Target, deoxyuridine 5'-triphosphate nucleotidohydrolase from Alphaproteobacteria: MNVIKIKFSDNGKSIYKLKQATKGSAGFDLKAAIPKSLILKSNCSILIPCGISIALPPNLEAQVRPRSGLALKHQITVLNSPGTIDSDYRGEICVILINHGNKKFEVVPKMRIAQIIFAEIANIKLKEVVTLDKTKRGEDGFGSTGLN

Starting antibody Fv, with VH and VL each numbered sequentially: VH: QVQLQQSDAELVKPGASVKISCKASGYTFTDYYIHWAKQKPEQGLEWIGYIDPEDGTTKYNEKFKGKATLTADKSSSTAYMQLNSLTSEDSAVYFCKRWFFAHWGQGTTLTVSS VL: DIQMTQSPASLSVSVGETVTITCRASENDLDILAWYQQKQGKSPQLLVYALNVMKDGVPSRFSGSGSGTQYSLKINSLQSEDFGSYYCQHFEDYRDTFGGGTRLEIK

Co-folded model of the target and the binder:
Amino acid sequence: MNVIKIKFSDNGKSIYKLKQATKGSAGFDLKAAIPKSLILKSNCSILIPCGISIALPPNLEAQVRPRSGLALKHQITVLNSPGTIDSDYRGEICVILINHGNKKFEVVPKMRIAQIIFAEIANIKLKEVVTLDKTKRGEDGFGSTGLN
Amino acid sequence: QVQLQQSDAELVKPGASVKISCKASGYTFTDYYIHWAKQKPEQGLEWIGYIDPEDGTTKYNEKFKGKATLTADKSSSTAYMQLNSLTSEDSAVYFCKRWFFAHWGQGTTLTVSS
Amino acid sequence: DIQMTQSPASLSVSVGETVTITCRASENDLDILAWYQQKQGKSPQLLVYALNVMKDGVPSRFSGSGSGTQYSLKINSLQSEDFGSYYCQHFEDYRDTFGGGTRLEIK
């Protein structure tokens, strides 16, 4: 139902195949669209281009999330996870990798570095009021009590 | 462009020590770990350990602790492996390689002969 | 330590045949795996890295795949220059673990 337009850069075309890019129900792997290896030192972050751009419909966002294998085995994650991509963004998708480990990590060309997922956003309007309707919880923290 | 040039073959007597060199060029030497591996004739590859040339940090395969000592010289962009108390079991080709998906040195043949 | 069991240990085949070499890991979900080709008297040469990414200049008849504990290198339509030894390699905790190797010989 939702169709997401995707544009590959020249480097992205050599890294991704359209069939592979749409496997999985929620999203797909992002790959490093870099010409040669980069070294990510301990406690440093680096911006990695992924060779793709997308056009989201207004009711969707995209989120950049870490790969569990990189996180578990190498302590590499996405610094700003979940990295939100708004529906009006048309630039190249980039991943901010951070190394929480105590060893260097080599980011090699075409390796899978993150994942991107697509999610619906809530359609909301904020209305300022002077008082809020009272609830059982009141000001005690979590709101919401339902009436049947 | 990346090259790892190893020292020449060595013929040594049992009980001696040897120091094999691995000179790096074509990249920033301190950015990458240097790994070492052993290959006996007609056998597979066996990991010895690595060194971080930036700060001298090393890690060894437990099997080679006490046998191998890894060092690096930033000024000459050269990594070294010293092998001590040589026996005929140490006769092999020894490789250095750049971590990860390696550029390999050409190998250094060590022959320990009584 | 992680064990890599590579099979077959040797294989005698003719030019034009399709060959599959397998590495099985003692632990699940290897993060990074590479395949090398080694000619007699030479150092290993990288073919495939990060499971299935081909190094530049490697013929398209080579492909890597795998997941879980099992990983494969496939050579379609074998050429005379493809004979030699093949090794898989895994990186875990900055430790290299090599498979035992596969000698690929002319039938």

All structures and changes in binding were predicted by a computational model, and none was measured.

## Design 1

The starting sequence received VH p.Tyr33Phe and VL p.Val53Met/p.Asp93Tyr/p.Tyr94Gly. Both original tyrosines had hydrogen-bonded to the backbone of target Lys104, while VL Val53 lay against target Lys110 and VL Asp93 paired with target Lys103. Following these replacements, the predicted complex was far less stable. No reliable pose emerged, possibly because several polar contacts were removed together.

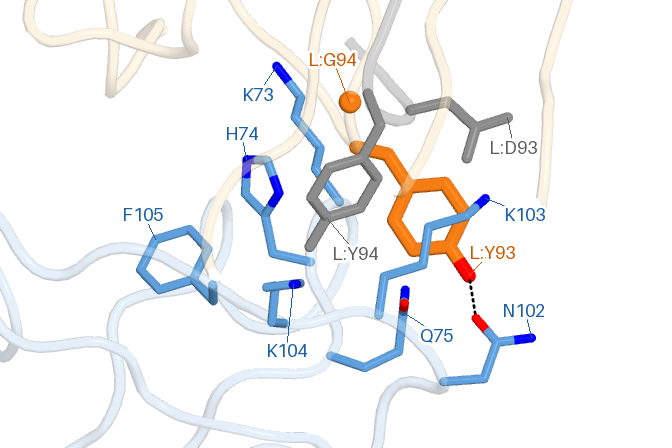
VL p.Asp93Tyr/p.Tyr94Gly near target Lys103 and Lys104, with old side chains gray, new ones orange and target residues blue. These views use one predicted model apiece and draw its polar contacts as dashes; the text follows the consensus of the predictions, so the two can differ.

## Design 2

VH p.Tyr33Glu/p.Arg98Asn was combined with VL p.Asp31Tyr/p.Asp93Trp. VH Tyr33 and VL Asp93 had engaged target Lys104 and Lys103, respectively; VH Arg98 had grazed target Glu106, and VL Asp31 the region around target Arg67. In simulations, the variant was predicted to bind far less favorably than the parent sequence. It could not be placed with confidence, and the lost lysine contacts were one possible cause.

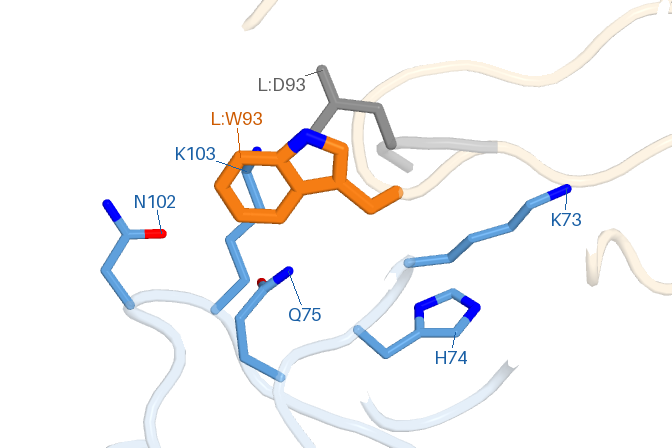
VL p.Asp93Trp, overlaid on the parent pose, near target Gln75 and Lys103.

## Design 3

VH p.Tyr33Ala/p.Tyr50His replaced a CDR-H1 ring resting on target Lys104 and a CDR-H2 ring brushing target Lys103. Predicted affinity was much lower than that of the parent sequence. The pose was uncertain, but alanine probably could not support the lysine's aliphatic stem as tyrosine had.

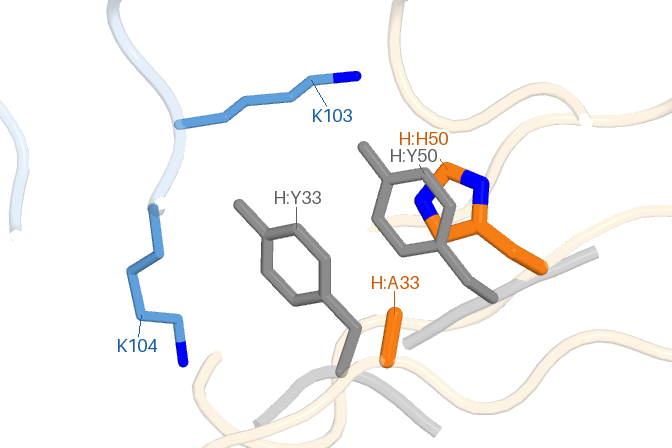
VH p.Tyr33Ala/p.Tyr50His beside target Lys103 and Lys104.

## Design 4

VH p.Phe100Leu and VL p.Ile32Leu altered a CDR-H3 contact with target Phe105 and Glu106 and a CDR-L1 contact with target His74. The variant was the stronger predicted binder and became the parent sequence.

VH Leu100 kept the packing and backbone hydrogen bond to target Glu106. VL Leu32 made only light contact, but VL Leu30 settled onto target Gly69 and Leu70, and VL Tyr94 onto target His74. The benefit may therefore have come from a better fit of neighboring residues.

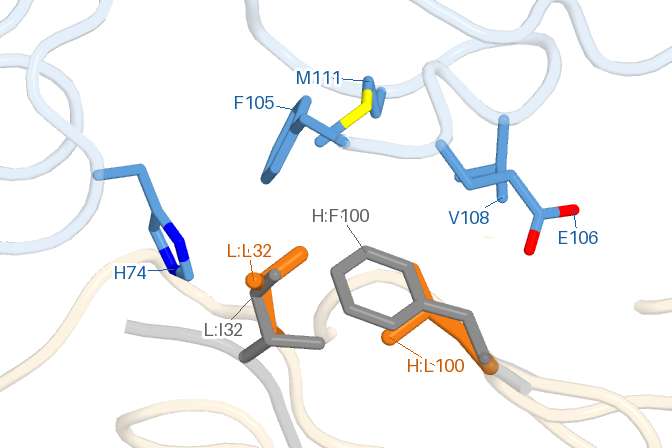
VH p.Phe100Leu and VL p.Ile32Leu near target His74, Phe105 and Glu106.

## Design 5

VH p.Glu54His and VL p.Tyr94Arg replaced an acid bridging target Lys41 and Lys104 and a ring contacting target His74, Lys103 and Lys104. Swapped into the parent sequence, they severely impaired modelled binding. No dependable pose remained; removing an acid and adding a base presumably suited this lysine-rich patch poorly.

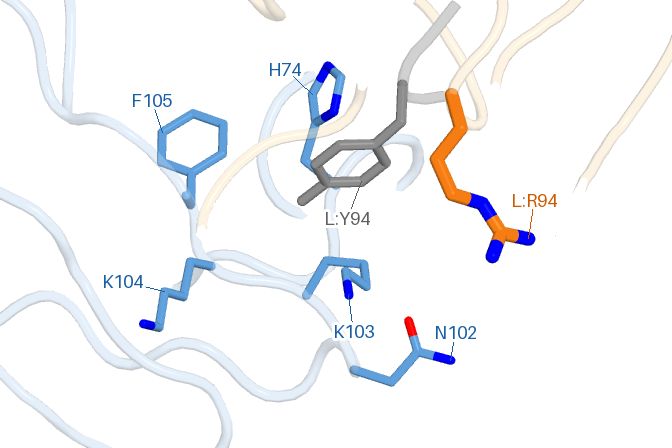
VL p.Tyr94Arg near target His74, Lys103 and Lys104.

## Design 6

VH p.Tyr32Trp/p.Tyr50Leu/p.Lys59Glu accompanied VL p.Tyr49Val. VH Tyr32 had rested on target Ile39 and Glu106, with VH Tyr50 and VH Lys59 near target Lys103. In the framework, VL Tyr49 had covered target Val108 and hydrogen-bonded to the backbone of target Pro109.

This form was predicted to grip the target far less tightly, and its placement was uncertain. Any relief of charge repulsion at VH position 59 was apparently outweighed by replacing the tyrosines.

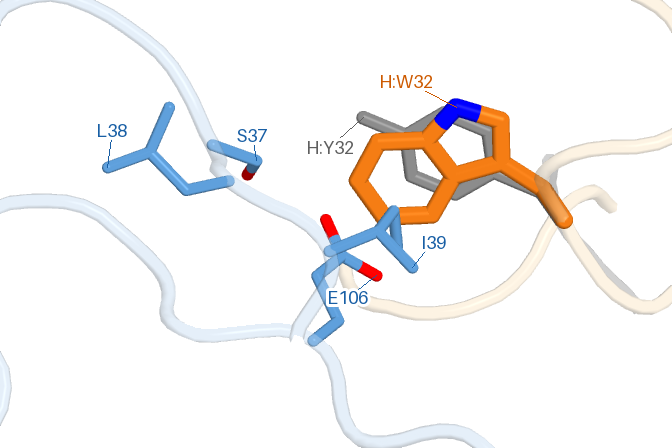
VH p.Tyr32Trp, overlaid on the parent pose, near target Ile39 and Glu106.

## Design 7

VH p.Leu100Gly and VL p.Tyr94Gly removed one side chain lying on target Glu106 and another lying on target His74, Lys103 and Lys104. The resulting complex was computed to be less stable. Both glycines scarcely reached the target, and VL Leu30 left target Gly69 and Leu70. New CDR-L1 contacts with target Leu70 and Lys73 seemingly did not repay the lost packing.

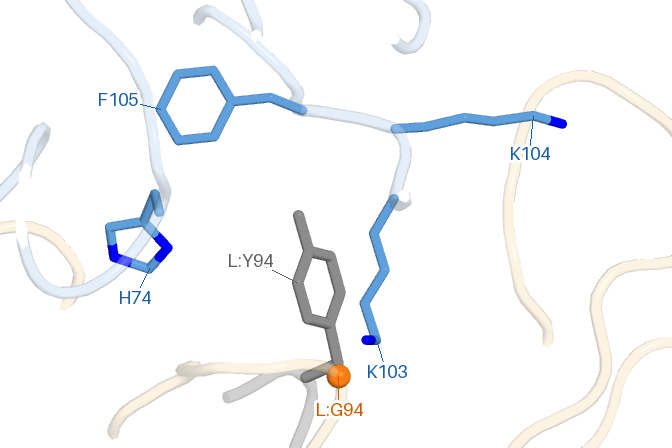
VL p.Tyr94Gly beside target His74, Lys103 and Lys104.

## Design 8

VH p.Asp31Ser and VL p.Glu92Lys replaced two acids, the first skirting target Ile39, Lys41 and Lys104, the second paired with target Lys73. The variant was computed to bind far less favorably than the parent sequence. Its pose was unresolved, although charge reversal beside target Lys73 offered a plausible explanation.

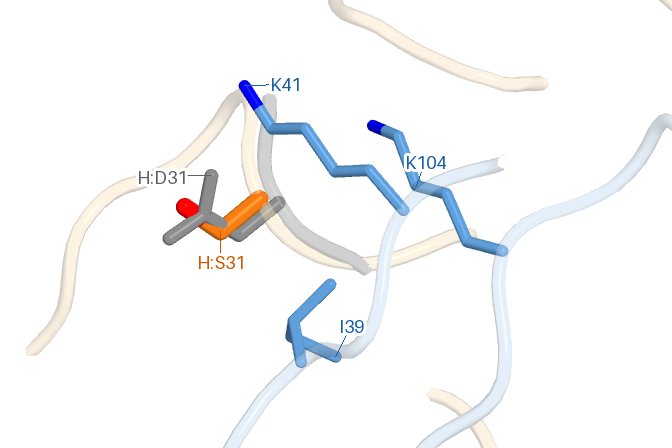
VH p.Asp31Ser near target Ile39, Lys41 and Lys104.

## Design 9

VL p.Asp31Ser/p.Asp56Gln neutralized two aspartates. In this parent sequence, VL Asp31 formed salt bridges with target Arg67 and Arg112, whereas VL Asp56 had no persistent contact. Computed affinity was much lower. VL Ser31 only brushed the target, and packing shifted around the target helix containing Gly69 and Leu70. Loss of the arginine bridges was the likeliest cause.

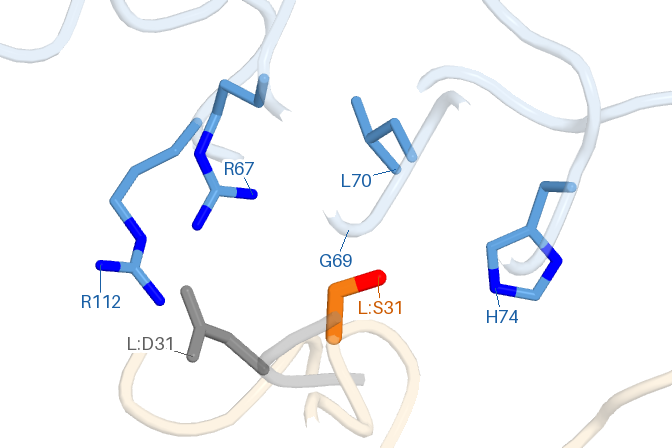
VL p.Asp31Ser near target Arg67, Leu70 and Arg112.

## Design 10

VH p.Asp52Tyr and VL p.Leu30Ser replaced a salt-bridge partner of target Lys104 and a leucine lying across target Gly69, Leu70, Lys73 and His74. The variant was by far the weaker predicted binder. Without a trustworthy pose, the likely costs of lost charge pairing and lost nonpolar surface remained conjectural.

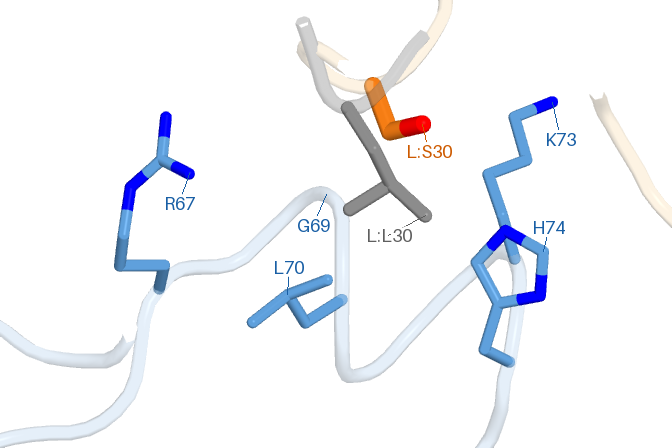
VL p.Leu30Ser beside target Gly69, Leu70, Lys73 and His74.

## Design 11

VH p.Tyr33Glu and VL p.Asp31Trp exchanged the ring on target Lys104 and the acid bridging target Arg67 and Arg112. Together they greatly impaired predicted binding. No clear pose was found; tryptophan, bulky and neutral, was probably a poor partner for the arginines compared with a carboxylate.

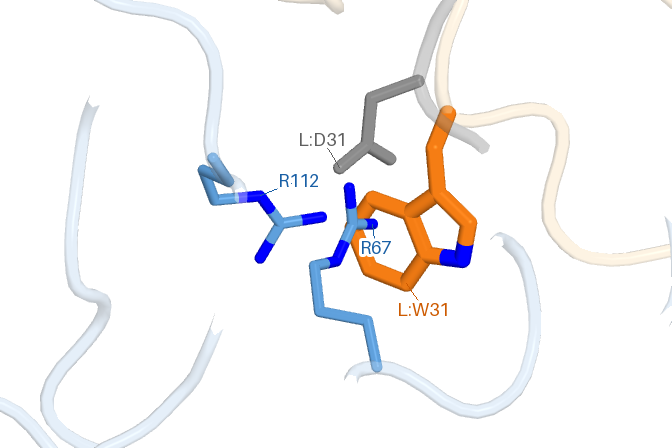
VL p.Asp31Trp, overlaid on the parent pose, near target Arg67 and Arg112.

## Design 12

VL p.Asp31Gly/p.Tyr49Arg replaced the same arginine-binding acid and the tyrosine contacting target Val108 and Pro109. This form was predicted to hold the target much less tightly. It had no well-defined pose, perhaps because the replacements made VL more positive opposite an already basic surface.

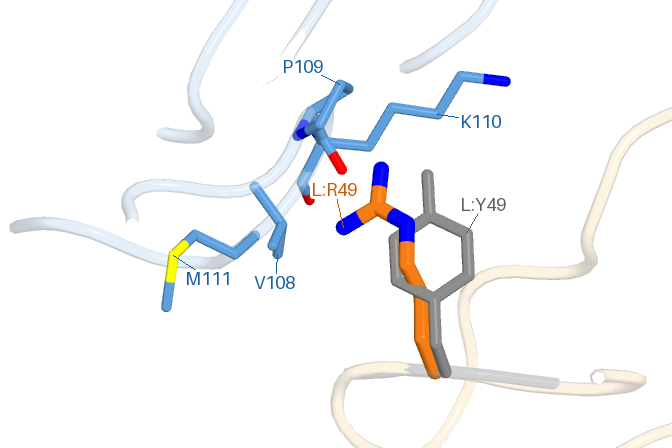
VL p.Tyr49Arg, overlaid on the parent pose, near target Val108, Pro109 and Lys110.

## Design 13

VH p.Trp99Met and VL p.Asp93Asn changed a CDR-H3 indole lying on target Lys104, Phe105 and Glu106 and a CDR-L3 acid that now only grazed target Lys103. Following these replacements, the predicted complex was more stable, and both were carried forward.

VH Met99 touched the target lightly, and VL Asn93 made no lasting contact. VH Tyr33 gained packing against target Lys103, as did VL Leu32 against target His74, but VL Leu30 lost packing and VL Glu92 its salt bridge. These mixed changes did not clearly explain the gain.

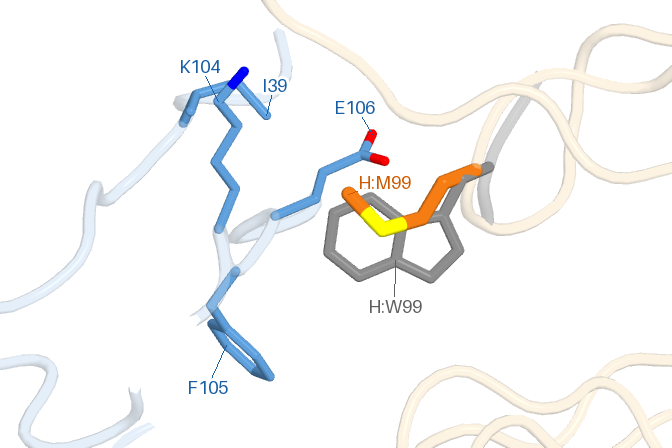
VH p.Trp99Met near target Ile39, Lys104, Phe105 and Glu106.

## Design 14

VL p.Asn28Leu/p.Leu51Val/p.Asn52Asp/p.Tyr94Gly spanned all three VL CDRs. VL Asn28 had bonded through its backbone to target Lys73, VL Leu51 had grazed target Arg112, VL Asn52 had lacked a steady partner, and VL Tyr94 had engaged target Lys103 and Lys104. In simulations, the variant was predicted to bind more favorably, and it became the parent sequence.

VL Leu28 retained the backbone bond and VL Val51 the glancing contact, while VL Gly94 hardly met the target. VL Asp52 took over the salt bridge to target Arg112 from VL Asp31, and VH Glu54 regained one to target Lys41. Giving each target arginine its own acid may have helped. VL p.Tyr94Gly, also present in designs 1 and 7, was evidently tolerable in this setting.

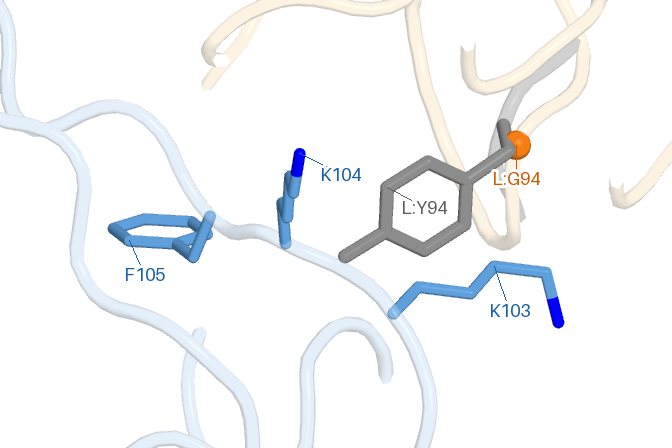
VL p.Tyr94Gly beside target Lys103, Lys104 and Phe105.

## Design 15

The replacements were VL p.Asp31Asn/p.Val51Leu/p.Glu92Asp/p.Gly94Thr. VL Asp31 had engaged target Arg67 and Leu70, VL Glu92 had leaned on target Lys73, and the other two residues had made marginal contact. Predicted affinity was lower than that of the parent sequence. VL Asn31 offered target Arg67 a hydrogen bond in place of a salt bridge, and the shorter VL Asp92 no longer reached target Lys73. These losses probably outweighed new hydrogen bonds elsewhere.

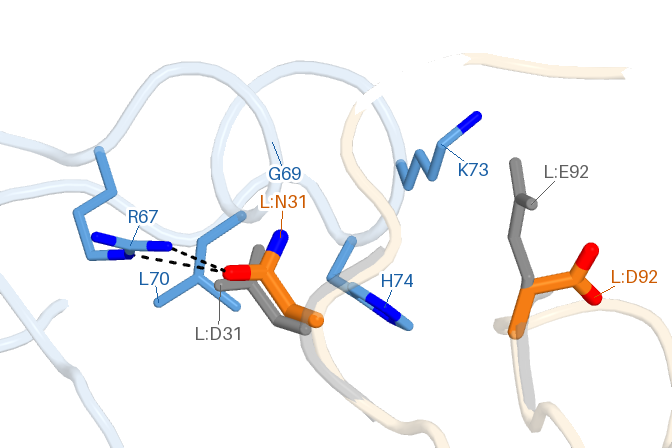
VL p.Asp31Asn/p.Glu92Asp near target Arg67, Leu70 and Lys73.

## Design 16

VH p.Tyr33Glu/p.Tyr50Asp/p.Glu54Tyr was joined by VL p.Glu92Arg. The original VH residues had collectively engaged target Lys41, Lys103 and Lys104, and VL Glu92 had touched target Lys73. The variant was modelled as a much weaker binder.

VH Glu33 paired with target Lys103, but VH Asp50 only skimmed it, VH Tyr54 found no stable partner, and VL Arg92 brought positive charge against target Lys73. The new salt bridge apparently could not offset this repulsion and the lost contacts.

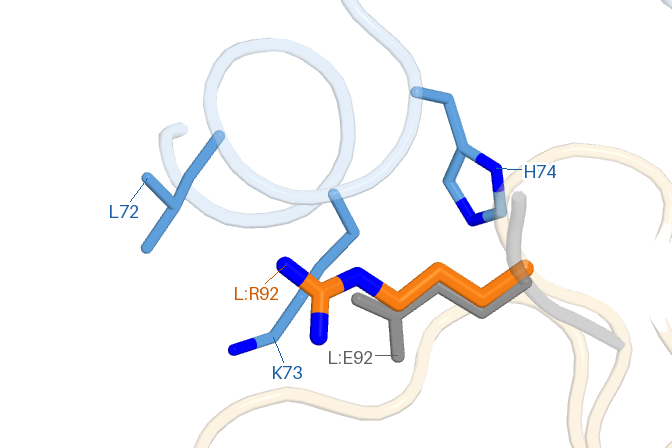
VL p.Glu92Arg beside target Lys73 and His74.

## Design 17

VL p.Leu28Asn/p.Asn93Asp restored two starting residues. VL Leu28 had bonded through its backbone to target Lys73, and VL Asn93 by now hydrogen-bonded to target Lys103. The replacements left predicted binding about the same and were not retained. The backbone bond persisted, and VL Asp93 formed a salt bridge, perhaps worth little more than the hydrogen bond once the cost of shedding water was paid.

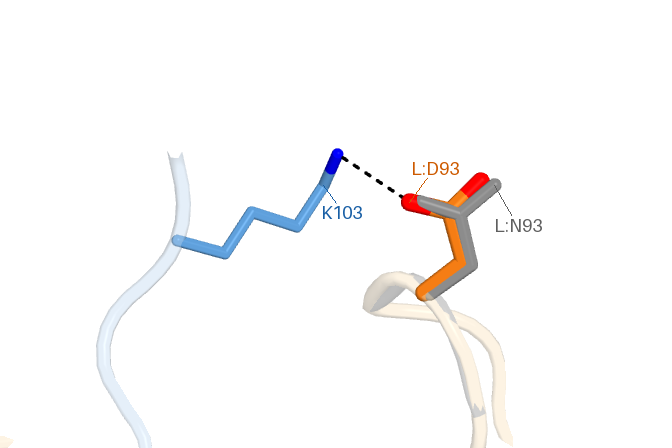
VL p.Asn93Asp beside target Lys103.

## What the predictions favored

Design 14 was best overall and was predicted to bind far better than the starting sequence, with a confidently modelled interface. It carried VH p.Trp99Met/p.Phe100Leu and VL p.Asn28Leu/p.Ile32Leu/p.Leu51Val/p.Asn52Asp/p.Asp93Asn/p.Tyr94Gly.

Final sequence: VH: QVQLQQSDAELVKPGASVKISCKASGYTFTDYYIHWAKQKPEQGLEWIGYIDPEDGTTKYNEKFKGKATLTADKSSSTAYMQLNSLTSEDSAVYFCKRMLFAHWGQGTTLTVSS VL: DIQMTQSPASLSVSVGETVTITCRASELDLDLLAWYQQKQGKSPQLLVYAVDVMKDGVPSRFSGSGSGTQYSLKINSLQSEDFGSYYCQHFENGRDTFGGGTRLEIK

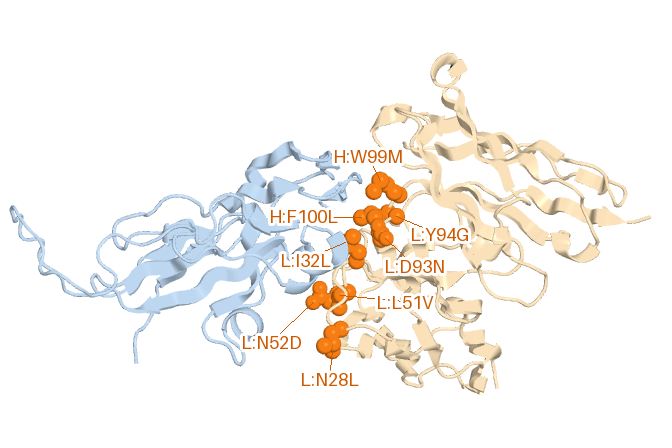
The final complex, with the target pale blue, the binder pale orange and side chains differing from the start as orange spheres.

Because replacements always came in groups, preferences at individual positions remained inferences. The predictions favored acids facing the target's basic residues: VH Asp52 and VH Glu54 at target Lys104, the latter also reaching target Lys41, VL Asp31 at target Arg67, and VL Asp52 at target Arg112. They also favored keeping VH Tyr33 and VL Tyr49, which combined ring packing with hydrogen bonds to the target backbone, supported by packing from VH Tyr32, VH Tyr50, VL Leu30 and VL Leu32.

Medium-sized nonpolar side chains suited VH positions 99 and 100, while VL positions 28 and 93 allowed some latitude. The changes to avoid were removing the paired acids, replacing the anchoring tyrosines, and introducing positive charge at VL positions 49, 92 or 94.